Side-chain substitutions in a minibinder against a DjlA domain protein

The surface this binder covers is mostly helical, combining leucine, isoleucine, phenylalanine and alanine side chains with asparagines and charged groups of both signs. It belongs to the co-chaperone DjlA N-terminal domain-containing protein from Rhizobiales bacterium UBA3134. The binder, a 65-residue minibinder, faces it with its first and second helices.

Target sequence: MGFDKTFSLLSRLIGGSSATFADDDPRTISTALLLRVAEADGVVAASENAVILNVIRRDFGLSARAANALALAGDKLAAETDDIALLVEQANRGLDAPGRLHLLDRLWQVTVVDDRVHEFEDNLVWRISDLLGVPVHERLAARQRAGKARQPR

Starting binder sequence: SDEETLKEVKRAARMLASFTFAAHSLGDREDFKIYFHAFEFLIREFGVEDEEEFKKLSEELEKMQ

Modelled complex:
Amino acid sequence: MGFDKTFSLLSRLIGGSSATFADDDPRTISTALLLRVAEADGVVAASENAVILNVIRRDFGLSARAANALALAGDKLAAETDDIALLVEQANRGLDAPGRLHLLDRLWQVTVVDDRVHEFEDNLVWRISDLLGVPVHERLAARQRAGKARQPR
Amino acid sequence: SDEETLKEVKRAARMLASFTFAAHSLGDREDFKIYFHAFEFLIREFGVEDEEEFKKLSEELEKMQ
Repeated sequence: MGFDKTFSLLSRLIGGSSATFADDDPRTISTALLLRVAEADGVVAASENAVILNVIRRDFGLSARAANALALAGDKLAAETDDIALLVEQANRGLDAPGRLHLLDRLWQVTVVDDRVHEFEDNLVWRISDLLGVPVHERLAARQRAGKARQPR
Repeated sequence: SDEETLKEVKRAARMLASFTFAAHSLGDREDFKIYFHAFEFLIREFGVEDEEEFKKLSEELEKMQ
């Protein structure tokens, strides 16, 4: 009964008329991947999503409201795409090798740091880097830059 | 369906909370108030304000006001 008014308010608040980001925009796809890595263990804190919002805002040079709109578009794409390999395939169409390496650096940035979450997210980011076609020496360098290298068990 | 609507409402509420946290980190008090009040309106309108997840979020954001 009141959902139409609520939906209209939400649309205005998240910039429905000022910024739209297409599903095939490399920024939308990159954001979807960042969110999927953050959600990898099934725990999503709003404060973690806020970190991702700050990362995409700074990285893409967006206003705070445009970054919110991008996050909404990325979240929708992530929710609609079950297979992470499909998201990476889409990213590969829109990114060159430097762009893929830059995305890999951002994926490492958004990983949650503790032993269990770090190990699971570490393996997921490594798999994504392989699907992105990043050479192994560059994957290792990116991991080291992020400070995510850990002793084997 | 009502179940699908509620899932979408909760997803929107989580995103509003995220926008509110981000506005706080930027010192944007105007956007913080807009997103926080929208968050609270949404969770009350759809009757999820007493669920543990949203109760915790509301308490955290209230402390940031």

Every structure and outcome here is a computational prediction, and none comes from an assay. Each trial makes one substitution in the running best, initially the starting design, and is compared with it.

Trial 1, Leu42Phe in the binder's second helix, is predicted to be tolerated. The leucine has no steady partner, whereas the phenylalanine lies against target Thr6, Leu9 and Leu13. Binder Arg11 also gains a salt bridge to target Glu39, and binder Phe46 meets target Met1. The contacts do not explain why these additions bring no gain, and the starting design remains the running best.

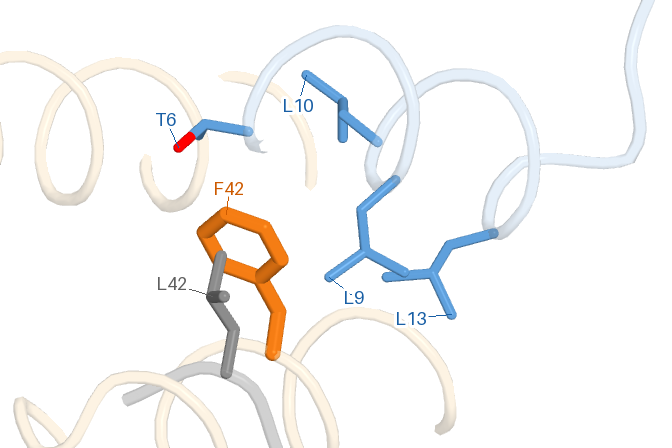
Leu42Phe near target Thr6, Leu9, Leu10 and Leu13, with the old side chain gray, the new one orange and target residues blue. These views use one predicted model apiece and draw its polar contacts as dashes; the text follows the consensus of the predictions, so the two can differ.

Trial 2, Ala22Phe in the first helix, ranks better. The alanine reaches only target Leu53. The ring keeps that contact and spreads across target Ala50, Asn54, Arg57, Ala64 and Ala67. The small target alanines probably leave a hollow that an aromatic side chain can fill, burying surface that a methyl group cannot reach. Phe22 is carried forward.

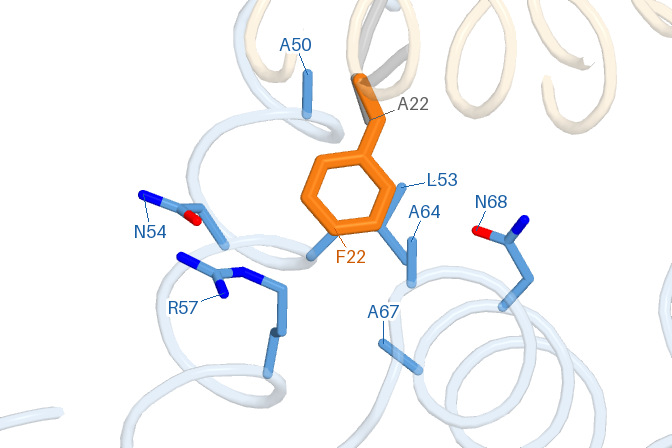
Ala22Phe among target Ala50, Leu53, Asn54, Arg57, Ala64 and Ala67.

In trial 3, Glu8Ser leaves the modelled interaction about as strong as before. The glutamate, early in the first helix, rests on target Phe3, while the shorter serine only grazes target Gly2, Phe3 and Thr6. That packing seems to contribute little, and the running best keeps Glu8.

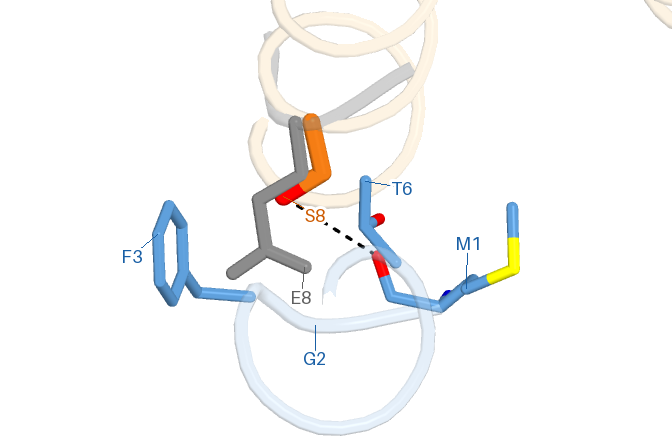
Glu8Ser beside target Gly2, Phe3 and Thr6.

Trial 4 makes Val9Ala at the next position and scores level with the running best. Trimming the valine removes its contact with target Phe3, and binder Ser18 stops packing against target Ala46. Neither contact appears essential, but the substitution offers no advantage and is set aside.

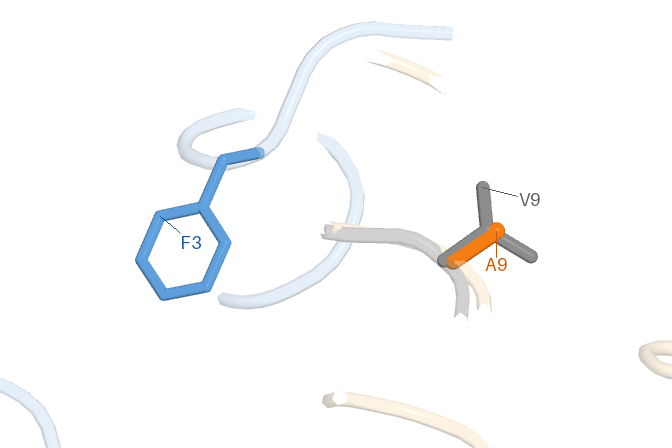
Val9Ala beside target Phe3.

Trial 5, Tyr35Val in the second helix, is predicted to destabilize the complex. The tyrosine forms a hydrogen bond with target Asn68. Valine has neither the reach nor the hydroxyl for this and merely brushes target Ile14, which plausibly accounts for the loss. A new contact between binder Phe19 and target Leu72 does not compensate, so Tyr35 stays.

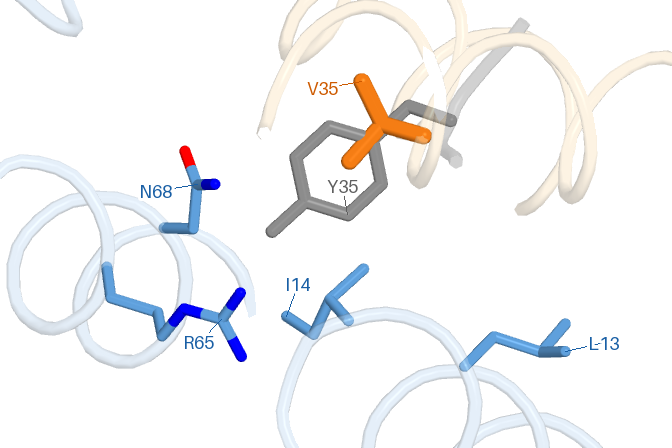
Tyr35Val with target Leu13, Ile14, Arg65 and Asn68.

With Phe19Leu in trial 6, the modelled interaction gets much weaker. From the first helix, the phenylalanine touches target Ile14, Leu53 and Asn68, linking residues far apart in the target's sequence. Leucine retains only Asn68. Losing the nonpolar partners is the likely cause, suggesting that a hydrophobic side chain helps here only if it reaches them. The leucine is not kept.

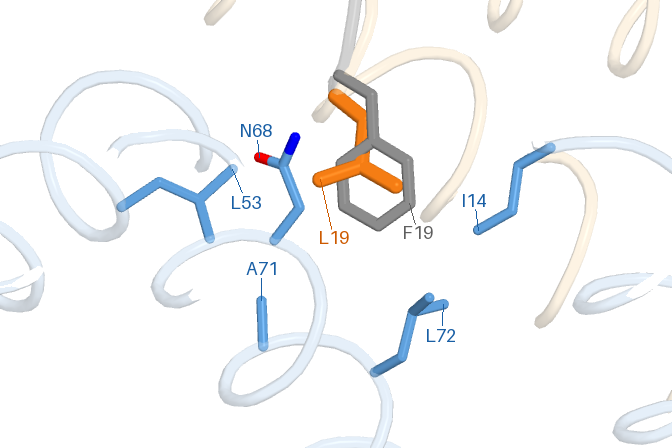
Phe19Leu among target Ile14, Leu53, Asn68, Ala71 and Leu72.

Trial 7, Phe21Met in the first helix, ranks about the same. Methionine covers target Ala46 and Ser47 as the ring does, so aromaticity seems unnecessary. Nearby, binder Ser18 gains a hydrogen bond to the backbone of target Ala46, target Leu72 exchanges binder Met15 for Phe19, and binder Phe22 loses target Ala50. The running best is unchanged.

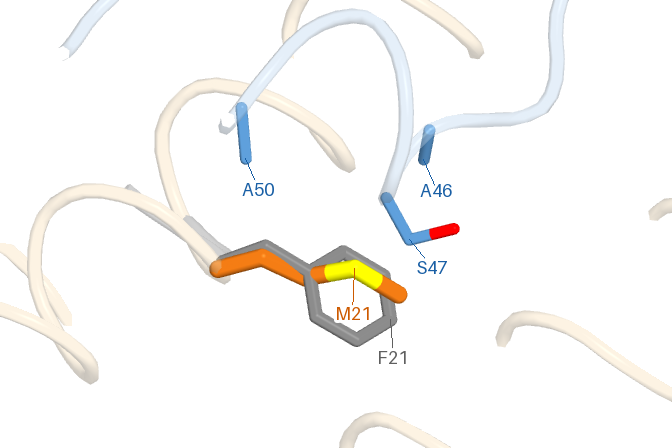
Phe21Met beside target Ala46, Ser47 and Ala50.

Trial 8 reverses a charge in the second helix with Glu45Lys, which is predicted to be tolerated. Neither side chain holds a lasting contact with the target, which probably explains why the sign of the charge matters so little. Glu45 is retained.

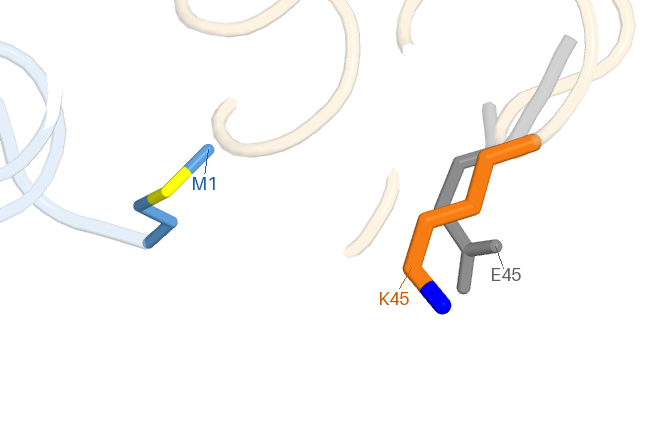
Glu45Lys with target Met1.

In trial 9, Phe46Tyr in the second helix makes no appreciable difference to the ranking. The phenylalanine has no consistent partner in this model, and adding a hydroxyl yields only a glancing touch on target Met1. The substitution is not adopted.

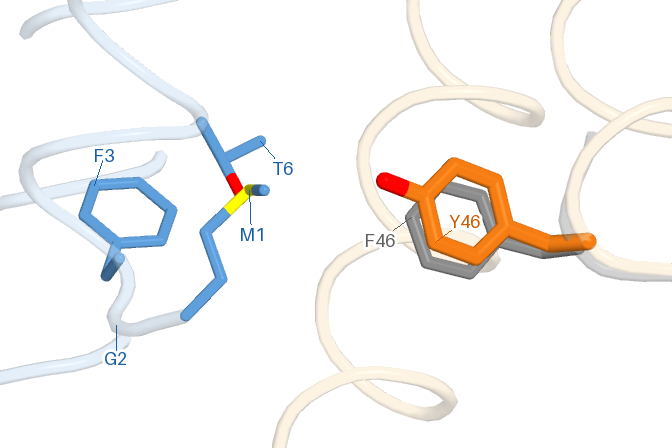
Phe46Tyr near target Met1, Gly2, Phe3 and Thr6.

Trial 10, Phe46Ser, scores on a par with the running best. The small polar serine, like the ring it replaces, makes no steady contact with the target. Bulk at this position appears dispensable in this design, though Phe46 remains.

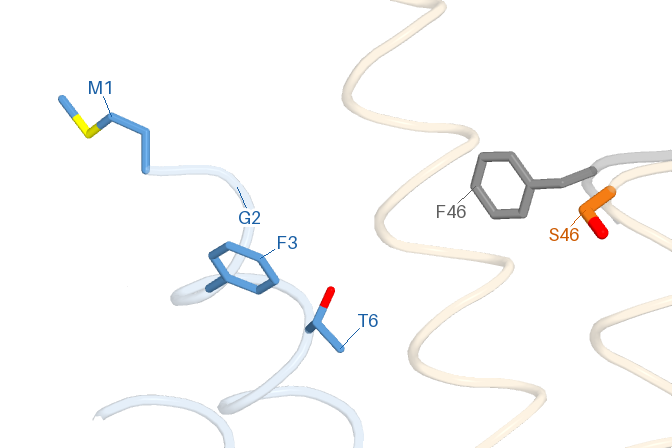
Phe46Ser near target Met1, Gly2, Phe3 and Thr6.

Trial 11, Ala38Trp in the second helix, is predicted to be neutral. The alanine just reaches target Leu13, and the tryptophan packs against it. There is evidently room for a large ring, but it may lie on the surface without filling a hollow. The running best keeps the alanine.

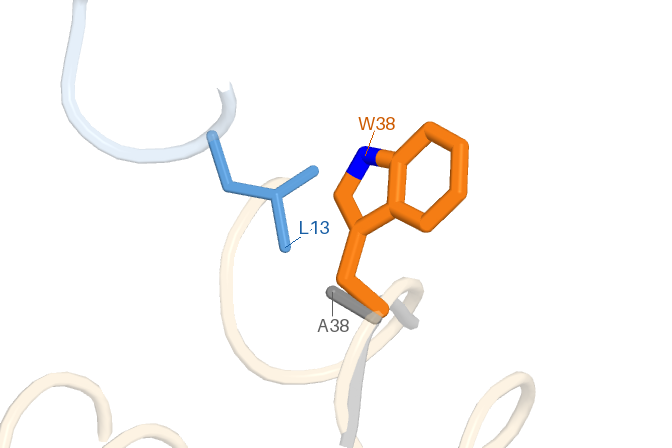
Ala38Trp beside target Leu13.

Trial 12, Leu26Phe late in the first helix, scores below the running best. Both side chains lean on target Arg57, so the contacts do not explain the drop. The wider, rigid ring may fit less comfortably beside binder Phe22, which touches the same arginine. Leu26 stays.

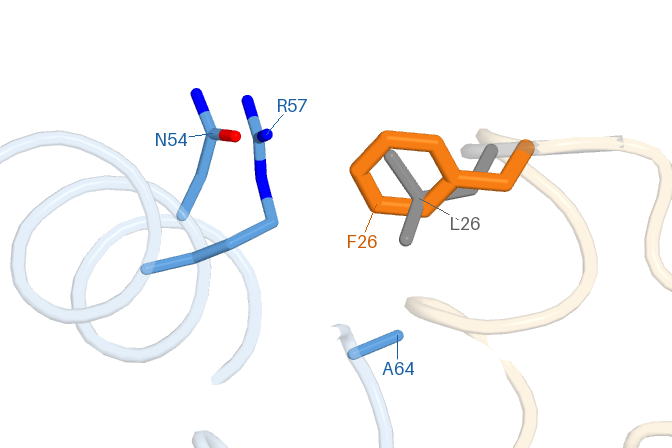
Leu26Phe with target Asn54, Arg57 and Ala64.

In trial 13, Phe46Asn leaves the predicted stability of the complex essentially unchanged and is not kept. The amide finds no regular partner on the target. Together with tyrosine and serine, it suggests that this position is indifferent to size and polarity in the current pose.

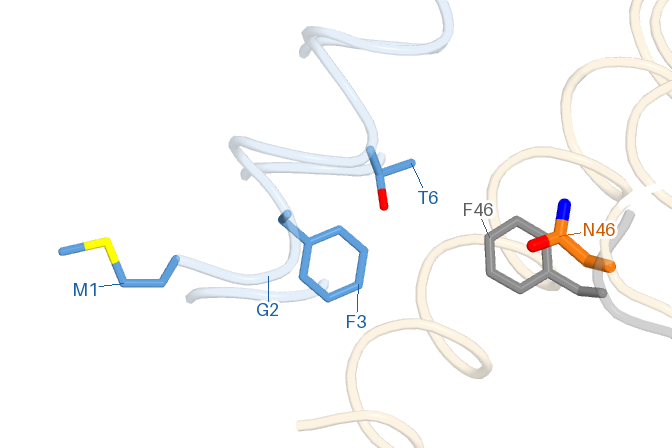
Phe46Asn near target Met1, Gly2, Phe3 and Thr6.

Trial 14, Phe19Ile in the first helix, is predicted to be advantageous. Isoleucine keeps the ring's contacts with target Ile14, Leu53 and Asn68 and adds target Leu72. Since leucine is the same size and ranks far worse, shape is the likely distinction: branching next to the backbone may direct isoleucine's carbons toward partners that leucine misses.

Other contacts along the helix shift too, and may contribute. Binder Ala12 gains target Phe3, binder Met15 moves from target Leu72 to Leu35, and binder Leu16 loses target Leu10. Binder Glu8 comes close to target Asp4, a potentially repulsive pairing. Ile19 joins Phe22 in the running best.

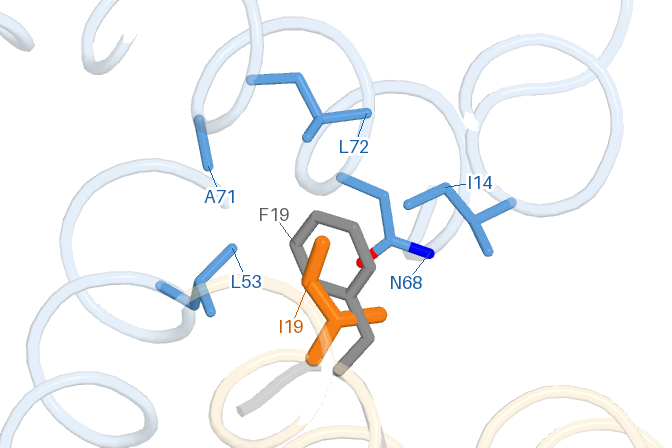
Phe19Ile among target Ile14, Leu53, Asn68, Ala71 and Leu72.

Trial 15, Asp31Val in the second helix, is predicted to be severely damaging. The aspartate forms a salt bridge with target Arg65, while valine touches that arginine without balancing its charge. Binder Ile19 also loses target Ile14, binder Phe22 loses target Ala67, and binder Ile34 slides from target Leu13 to Ile14. A new hydrogen bond from binder Arg11 to the backbone of target Asp75 and packing of binder Phe41 on target Leu10 do not make up the difference. The salt bridge may therefore help position the binder as well as attract it, and Asp31 is retained.

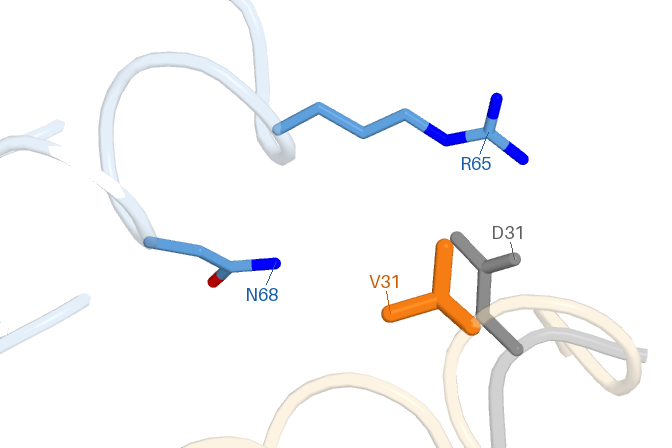
Asp31Val beside target Arg65 and Asn68.

Trial 16, Ala12Ser in the first helix, ranks alongside the running best. Both residues sit against target Phe3 and Phe7. Serine is apparently small enough to preserve the fit, but its hydroxyl brings no evident benefit, and Ala12 stays.

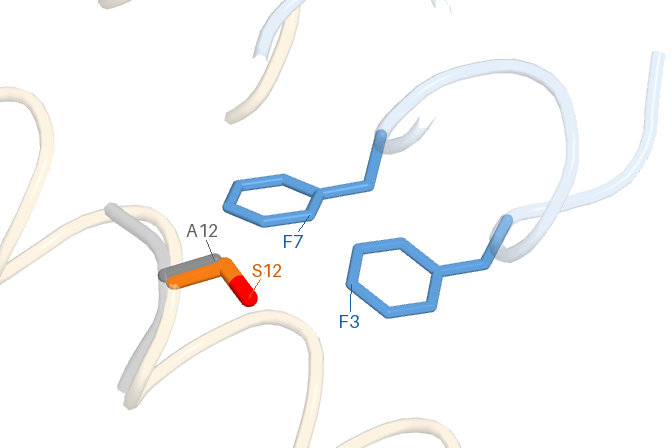
Ala12Ser beside target Phe3 and Phe7.

Trial 17, Arg11Glu in the first helix, ranks far worse. The arginine forms salt bridges with target Glu39 and Asp75 and lies against target Asp75 and Ala79. The variant cannot be placed reliably on the target, so its contacts are unknown. A reasonable inference is that glutamate turns attraction to this acidic patch into repulsion. Arg11 is kept.

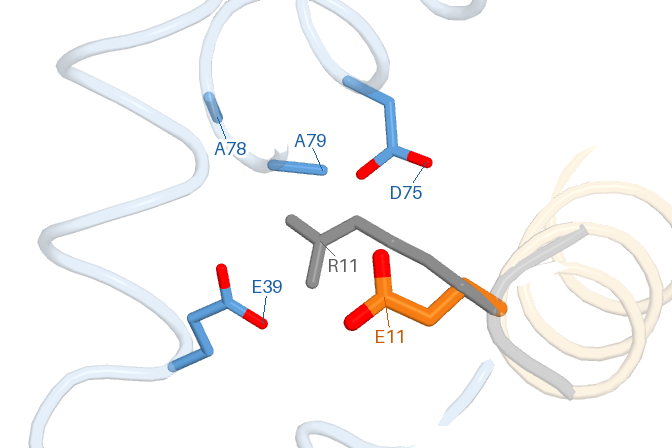
Arg11Glu, with the variant laid onto the earlier design's pose, near target Glu39, Asp75, Ala78 and Ala79.

The best design overall carries Ala22Phe and Phe19Ile. It ranks far better than the starting design, and its interface is predicted with confidence.

Final binder sequence: SDEETLKEVKRAARMLASITFFAHSLGDREDFKIYFHAFEFLIREFGVEDEEEFKKLSEELEKMQ

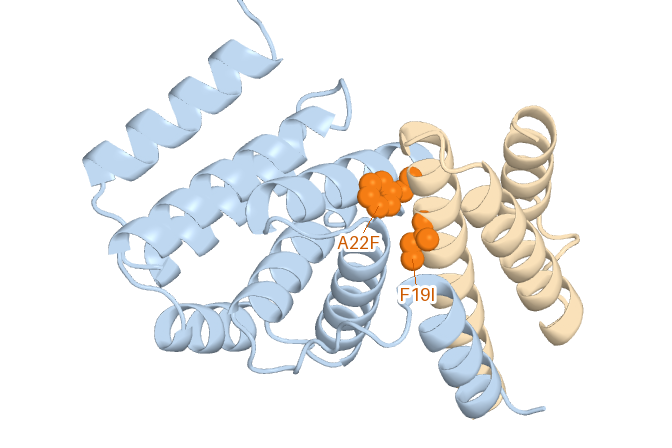
The whole final complex, with the target pale blue, the binder pale orange and the side chains changed by Phe19Ile and Ala22Phe as orange spheres.

The predictions favor a closely fitted hydrophobic center flanked by complementary charges. At binder position 22, they prefer phenylalanine to alanine for covering the surface around target Leu53, Ala64 and Ala67. At position 19, they prefer isoleucine, which reaches target Ile14, Leu53 and Leu72. On the flanks, they favor arginine at position 11 facing target Glu39 and Asp75, and aspartate at position 31 facing target Arg65. Position 35 does better with tyrosine, whose hydrogen bond goes to target Asn68 at the start and to the backbone of target Ile14 in the final model.

The substitutions tried at binder positions 8, 9, 12, 21, 38, 42, 45 and 46 are predicted to be tolerated without helping, even when they add contacts. Binder Leu42 and Phe46 do pack against the target's N-terminal segment in the final model, however, and their tolerance is untested with Ile19 present. The predictions argue against a negative charge at position 11, leucine at 19, phenylalanine at 26, and replacing the carboxylate at 31 or the tyrosine at 35 with a short nonpolar side chain such as valine.